The starting design is a nanobody modelled against a type II toxin-antitoxin system RelE/ParE family toxin from unclassified Candidatus Altiarchaeales, possibly just one domain of that protein.

Target sequence: MFTIIPGPGAKKFLKNLNKKIRERILNKIRGLSENPRPIGSIKVVGEKDTYRIRIGDYRVLYEIYYDREIILVAKIDRRDRIYG

Starting nanobody: QVQLQESGGGLVQAGGSLRLSCAASGNIFKDATLGWYRQAPGKERELVASIMEDGATAYADSVKGRFTISRDNAKNTVYLQMNSLKPEDTAVYYCAAFEYSSSSRRRRLPGFTEYWGQGTQVTVSS

Predicted complex (target, then binder):
């Protein structure tokens, strides 16, 4: 079971979201505690134990410390969209 | 520097209850993820329960429904209410706090700072 540490950038991004979207993303993040590599999680090439998951138009970047059973949530951003 | 101090451990009969407390000397709890860990003799330290800044909790399967983690940011304190204790819960219990550290991401150092208490013994007799 992993301890989740959200970073200040991720927290700030979540604060500015609509409540429904924020809770959807938070629920996915909380699930990482029990399953750090859920279906759809993609390893980031060139970075140690760093992964990305998508929730709708949003991406969550996180790092796994397997030896410490810790997950850092480094960044949340929105995928680019045309005219968005 | 943050220092953590656990209290509330001791000897209790199976089926009994204990409440652990962990007080911080520094005021960083409101932004930290807090956790209780335990280590039984001959075993590795394991996460028992955690609570994030927003109050979200997680529990090990072995303690779900019996243990409750909570935080009181005004008192810089995290609690573990342990009910229906079993002999297998016998361990040294450690309080921990974890802060995100952006400066460590640029090197091969961990991207978080961790603070640990000295531990408190919990012994559950049959």
């Amino acid at each position: 079971m992993f301890t989740i540490i959200p970073g200040p950038g991720a927290k700030k991004f979540l604060k500015n979201l609509n409540k429904k979207i924020r809770e959807r993303i938070l629920n996915k993040i909380r699930g990482l505690s029990e399953n750090p590599r859920p279906i759809g999680s993609i390893k980031v090439v060139g970075e140690k134990d760093t992964y990305r998951i998508r929730i709708g138009d949003y991406r969550v970047l996180y790092e796994i410390y397997y030896d410490r059973e810790i997950i850092l949530v480094a960044k949340i951003d929105r995928r680019d969209r045309i005219y968005g | 520097q943050v220092q953590l101090q656990e209290s509330g451990g001791g000897l209790v009969q199976a089926g009994g209850s204990l409440r652990l407390s962990c007080a911080a000397s520094g005021n960083i709890f409101k932004d930290a993820t807090l956790g209780w860990y335990r280590q039984a003799p001959g075993k590795e330290r394991e996460l028992v329960a955690s609570i994030m800044e927003d109050g979200a909790t997680a529990y090990a399967d072995s303690v779900k429904g019996r243990f409750t983690i909570s935080r009181d940011n005004a008192k810089n304190t995290v609690y573990l209410q342990m009910n229906s204790l079993k002999p297998e819960d016998t361990a040294v219990y450690y309080c921990a706090a974890f802060e995100y550290s952006s400066s460590s991401r640029r090197r091969r150092l961990p991207g978080f700072t961790e603070y640990w208490g000295q531990g408190t013994q919990v012994t559950v007799s049959s």

Numbering runs sequentially along each chain, without an antibody scheme. The binder's CDR3 lies across the target's strands, CDR2 reaches its helices, and CDR1 and the framework meet its N-terminal stretch. All structures and outcomes here come from computation, not from experiment. Each variant makes substitutions in the incumbent, the best binder so far.

## Variant 1: F112M

Q: The binder's F112, in CDR3, rests against target I5, Y65, R68, I70 and L72. True or false: F112M would boost predicted affinity?

A: False; it drops sharply. No reliable pose emerges. Flexible methionine probably cannot replace a broad ring on this largely hydrophobic patch.

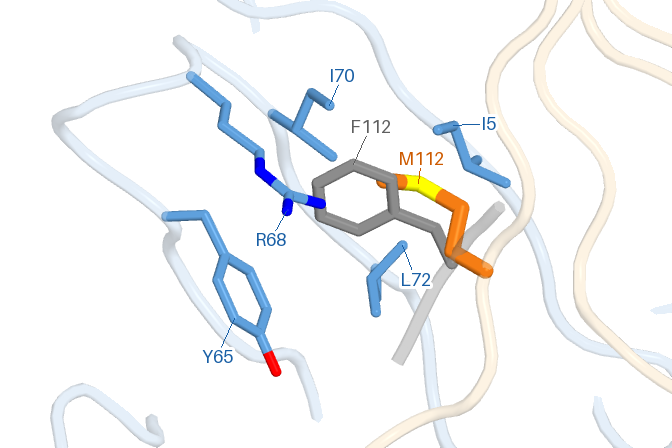
F112M is shown with the old side chain gray, the new one orange, and target I5, Y65, R68, I70 and L72 blue. Here and below, any dashes link polar atoms that lie close in one sampled model; the text goes by what most predictions agree on, which may be fewer bonds.

## Variant 2: G111D

Q: In CDR3, the backbone of G111 hydrogen-bonds to target Y65. How should G111D rank against the incumbent in predicted binding?

A: Far below it. The complex cannot be modelled with confidence. The loop may need glycine's small size or backbone freedom here.

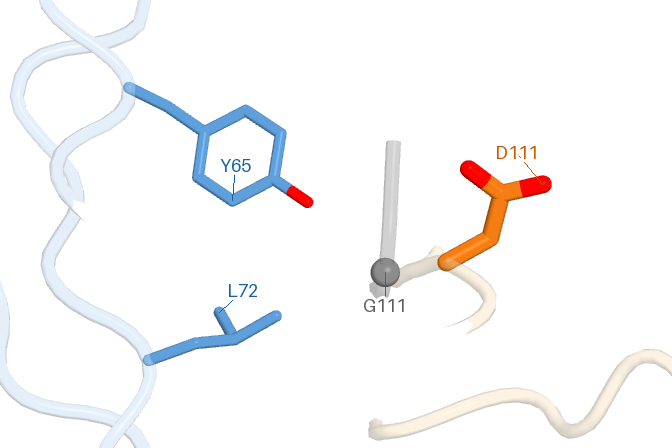
G111D is shown near target Y65 and L72.

## Variant 3: A56F

Q: A56, in CDR2, touches R30 on a target helix. Is A56F predicted to bind worse?

A: No, better. The ring reaches target L26 as well as R30, and binder T57 gains a backbone hydrogen bond to R30. Covering more nonpolar helix surface probably helps. A56F is carried forward.

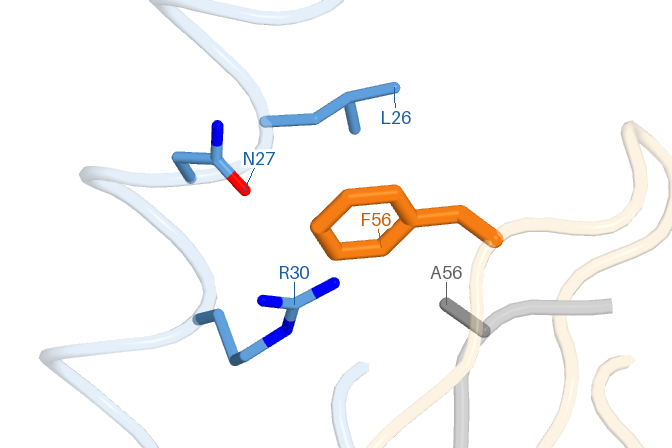
A56F is shown near target L26, N27 and R30.

## Variant 4: T33R and Y100P

Q: T33, in CDR1, hydrogen-bonds to the backbone of target I4, while Y100, in CDR3, covers target G7, P8 and L72. True or false: T33R with Y100P would raise predicted affinity?

A: False; it falls steeply. Arginine keeps the bond and touches target I5 and P6, but proline meets only I5, and framework contacts shift. Losing the tyrosine ring may hurt, though either substitution could be responsible.

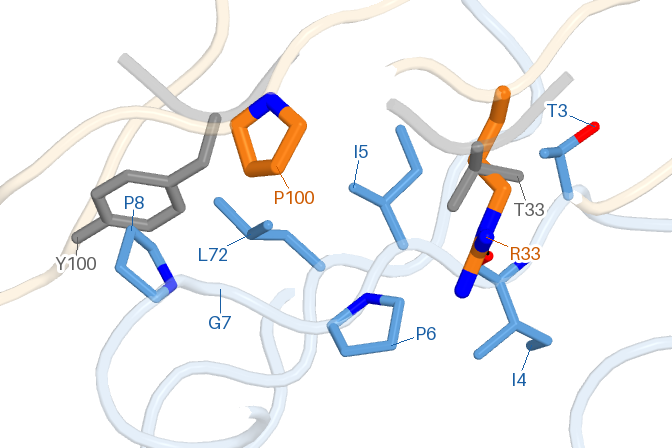
T33R and Y100P are shown near target I4, I5, P6, G7, P8 and L72.

## Variant 5: G111D

Q: With F56 in place, G111 still bonds through its backbone to target Y65. Where should G111D rank now in predicted binding?

A: Far below the incumbent, again without a dependable pose. Better CDR2 packing apparently cannot offset a charged side chain here.

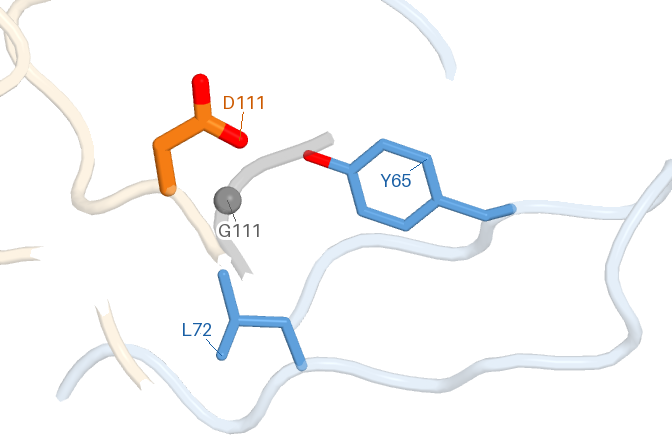
G111D is shown beside target Y65 and L72.

## Variant 6: D31L

Q: D31, in CDR1, makes a backbone hydrogen bond to target K11. Is D31L expected to bind worse?

A: No, about equally. Leucine keeps the bond, which suggests the side chain matters little. The incumbent stays.

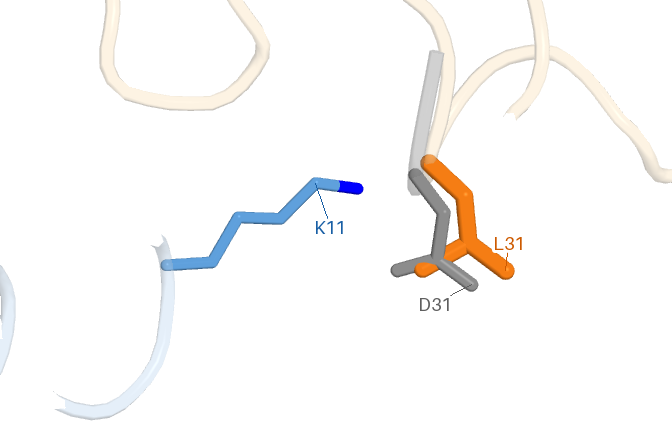
D31L is shown near target K11.

## Variant 7: S50D

Q: S50, in CDR2, only grazes target T3. True or false: S50D would strengthen predicted binding?

A: False; it weakens greatly. Aspartate forms a salt bridge with target R30, but binder T57 loses its bond to that arginine. Partly burying a charge may cost more than the bridge returns.

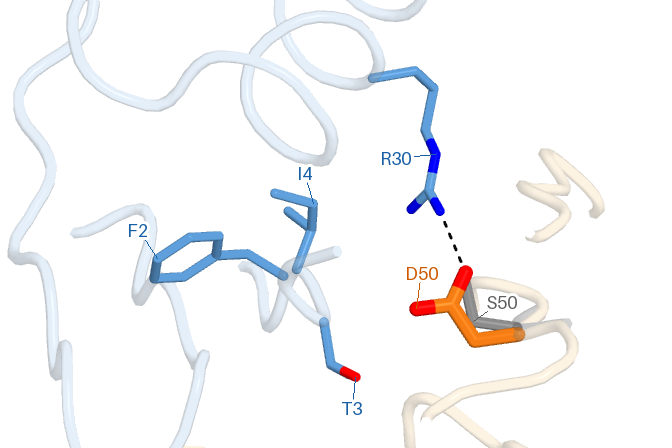
S50D is shown near target F2, T3, I4 and R30.

## Variant 8: F112L

Q: F112 now contacts target I5, Y65, R68 and I70. How should F112L rank in predicted binding?

A: Far below the incumbent. Leucine touches target I5 and L72, and binder P110 and G111 also lose hold of Y65. The ring seems to steady this whole stretch of CDR3.

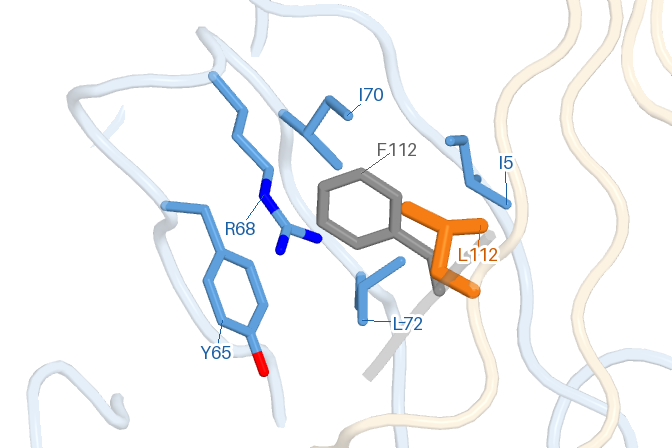
F112L is shown near target I5, Y65, R68, I70 and L72.

## Variant 9: P110S

Q: P110, in CDR3, leans on target Y65. Is P110S predicted to bind worse?

A: No, better. Serine's backbone hydrogen-bonds to target E63 and Y65, and its side chain also bonds to E63. Binder G111 loses its bond, but Y100 spreads over more target surface. Serine offers a backbone NH and a hydroxyl that proline lacks, which probably suits this polar spot. P110S joins the incumbent.

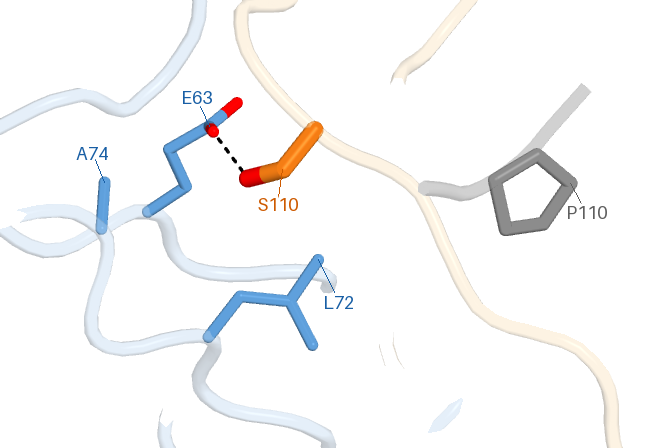
P110S is shown near target E63, L72 and A74, with the old binder overlaid on the new pose.

## Variant 10: F112L

Q: With S110 nearby, F112 spans target I5, Y65, R68, I70 and L72. True or false: F112L would now boost predicted affinity?

A: False; it goes down. Leucine retains only target I5. Binder L109 moves onto Y65 and L72, but apparently cannot make up for the ring.

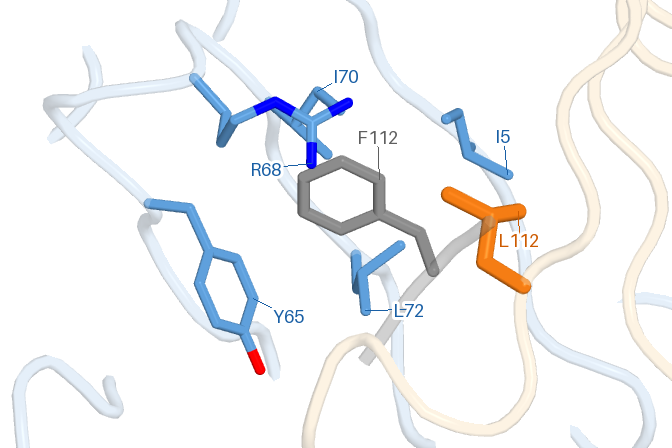
F112L is shown beside target I5, Y65, R68, I70 and L72.

## Variant 11: M52Y and Y59I

Q: In CDR2, M52 lies on target I4 and P6, while Y59 brushes target M1 and E34. How should M52Y with Y59I rank in predicted binding?

A: Far below the incumbent. Y52 touches I4 and bonds to its backbone but leaves P6, and I59 only brushes M1. Binder T57 and A58 lose target R30. CDR2 may be displaced, though neither substitution is tested alone.

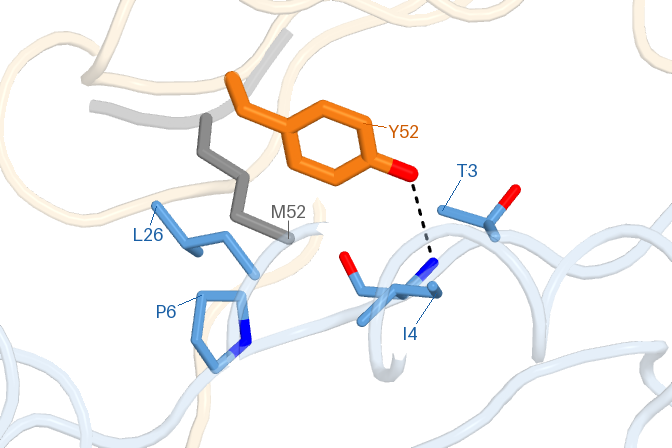
M52Y is shown near target T3, I4, P6 and L26.

## Variant 12: R108Y

Q: R108, in CDR3, now forms salt bridges with target D49 and E63, bonds to the backbones of K48 and I64, and lies against K48 and Y65. Is R108Y expected to bind worse?

A: Yes, much worse. Tyrosine finds no stable contact. This acidic site probably needs arginine's charge and hydrogen-bond donors.

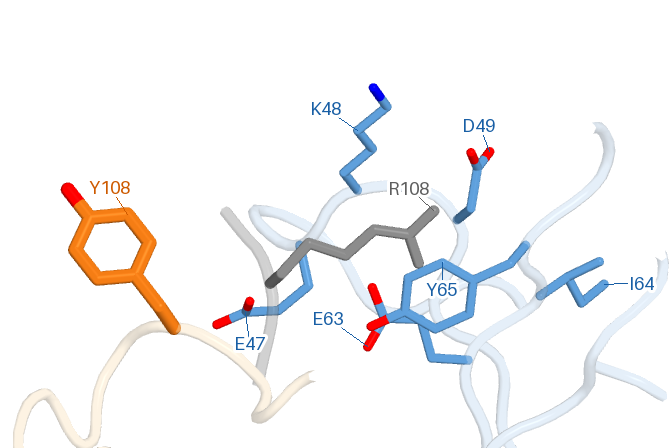
R108Y is shown near target K48, D49, E63, I64 and Y65.

## Variant 13: D54F and E99Y

Q: D54, in CDR2, now just skims target L26, and E99, in CDR3, has no lasting target contact. True or false: D54F with E99Y would raise predicted affinity?

A: True, it rises. F54 settles among target K11, L14, K15, R22 and L26, while Y99 only grazes I5. Leucines and the carbon stems of basic residues can cradle a ring, which may explain the gain, but the two effects are not separated. Both substitutions are kept.

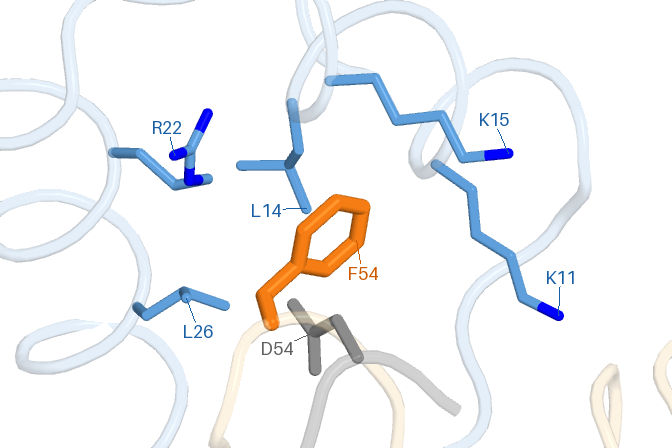
D54F is shown near target K11, L14, K15, R22 and L26.

## Variant 14: R108G

Q: R108 still bridges target D49 and E63 and contacts K48, I64 and Y65. Where should R108G rank in predicted binding?

A: Below the incumbent. Glycine manages only a backbone hydrogen bond to E63, and binder E53 loses its salt bridges to target K11 and K15. Again, the missing arginine anchor is the likely cause.

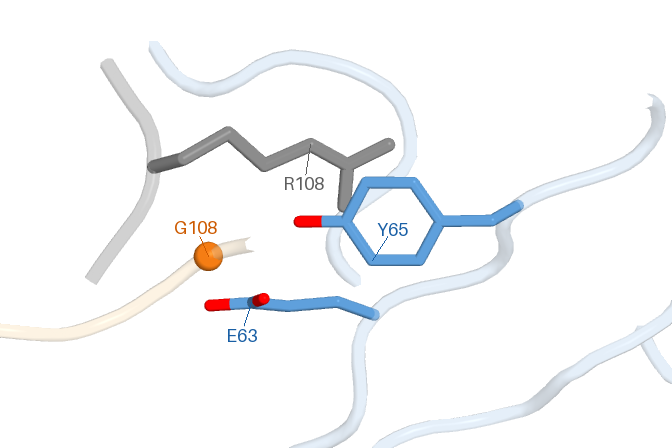
R108G is shown near target E63 and Y65, with the old binder overlaid on the new pose.

## Variant 15: S103T and R108G

Q: S103, in CDR3, has no persistent target contact, while R108 pairs with target D49 and E63. Is S103T with R108G predicted to bind worse?

A: Yes, worse. T103 finds no steady partner, and G108 merely brushes target E63, Y65 and L72. Since R108G also loses on its own, it probably explains the decline.

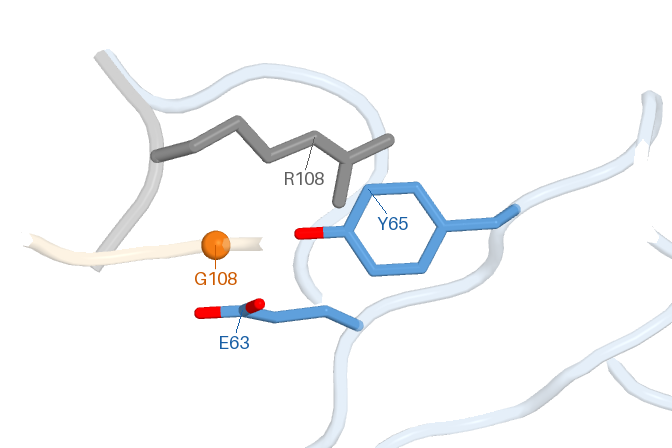
R108G is shown beside target E63 and Y65, with the old binder laid onto the new pose.

## Variant 16: F112R

Q: F112 still covers target I5, Y65, R68, I70 and L72. True or false: F112R would improve predicted affinity?

A: False; it falls sharply. Arginine touches target I70 but sits near the positive R68, probably adding repulsion to the loss of ring packing.

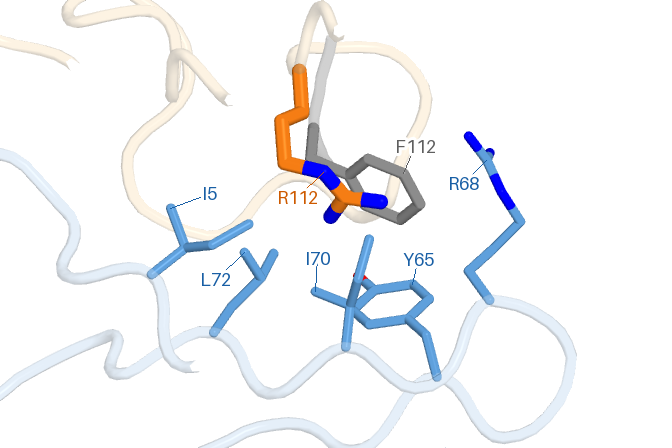
F112R is shown near target I5, Y65, R68, I70 and L72.

## Variant 17: T57D and Y100E

Q: The backbone of T57, in CDR2, bonds to target R30, and Y100 covers target P6, G7, P8, L72 and A74. How should T57D with Y100E rank in predicted binding?

A: Far below the incumbent. D57 keeps the bond, but E100 touches only G7 and P8. A carboxylate probably suits this nonpolar surface poorly, though T57D may share the blame.

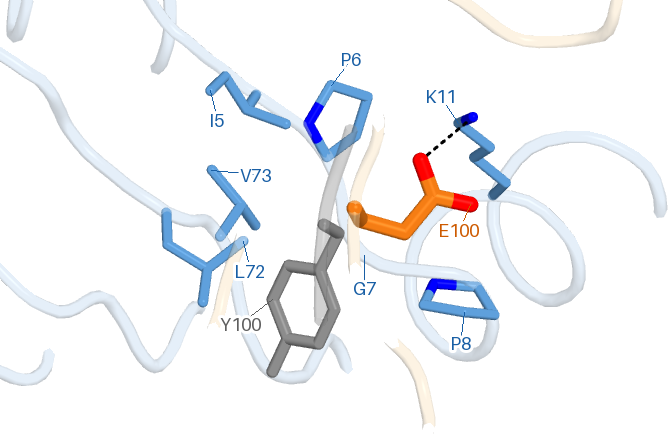
Y100E is shown near target P6, G7, P8 and L72.

## Variant 18: F112I

Q: F112 links target I5 with Y65, R68, I70 and L72. Is F112I expected to bind worse?

A: Yes, worse. Isoleucine holds only I5, and binder Y100 loses target P6 and A74. Hydrophobicity alone seems insufficient without the ring's breadth.

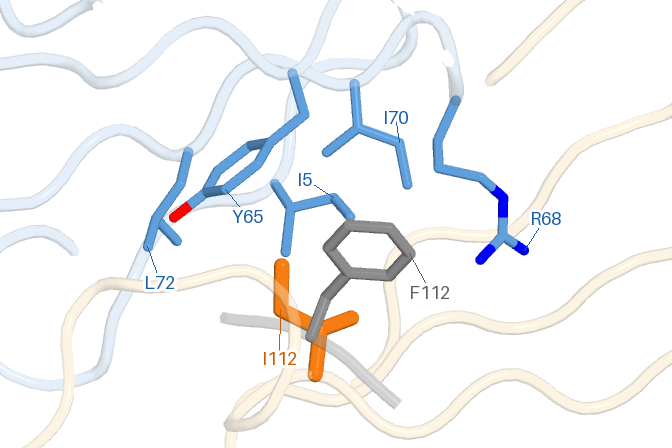
F112I is shown near target I5, Y65, R68, I70 and L72.

## Variant 19: F54D and R105F

Q: F54 sits among target K11, L14, K15, R22 and L26, while R105, in CDR3, lightly touches target Y65. True or false: F54D with R105F would boost predicted affinity?

A: False; it goes down. D54 only skims L26, and F105 makes no steady contact. Y99 is still present, so the result fits a useful role for F54, although R105F clouds the comparison.

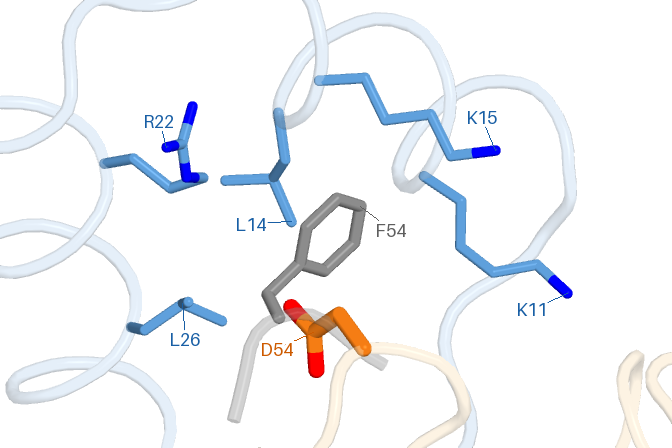
F54D is shown near target K11, L14, K15, R22 and L26.

## The final design

The best design is variant 13, which carries D54F, A56F, E99Y and P110S. It is predicted to bind far better than the start, with a confidently modelled interface.

Final nanobody: QVQLQESGGGLVQAGGSLRLSCAASGNIFKDATLGWYRQAPGKERELVASIMEFGFTAYADSVKGRFTISRDNAKNTVYLQMNSLKPEDTAVYYCAAFYYSSSSRRRRLSGFTEYWGQGTQVTVSS

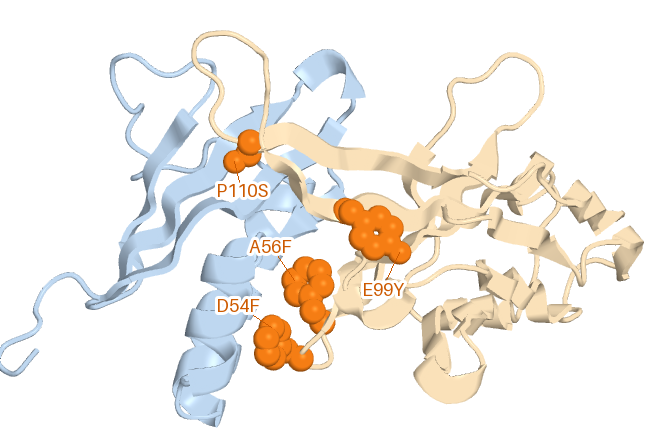
The final complex is shown with the target pale blue, the binder pale orange, and side chains that differ from the start as orange spheres.

## What this target wants

On the target's strands, the predictions favor phenylalanine at binder position 112, spanning target I5, Y65, I70 and L72. Nearby, they favor arginine at 108 for target D49 and E63, serine over proline at 110, and glycine over aspartate at 111. Tyrosine at 100 also looks valuable, though it is replaced only in paired substitutions.

On the helices, they favor phenylalanine at binder position 56, against target L26 and R30, and probably at 54 too. Position 31 appears tolerant, since its contact uses the backbone.

The predictions argue against aliphatic or positive side chains at 112, removing the arginine at 108, and aspartate at 50, even though it forms a salt bridge.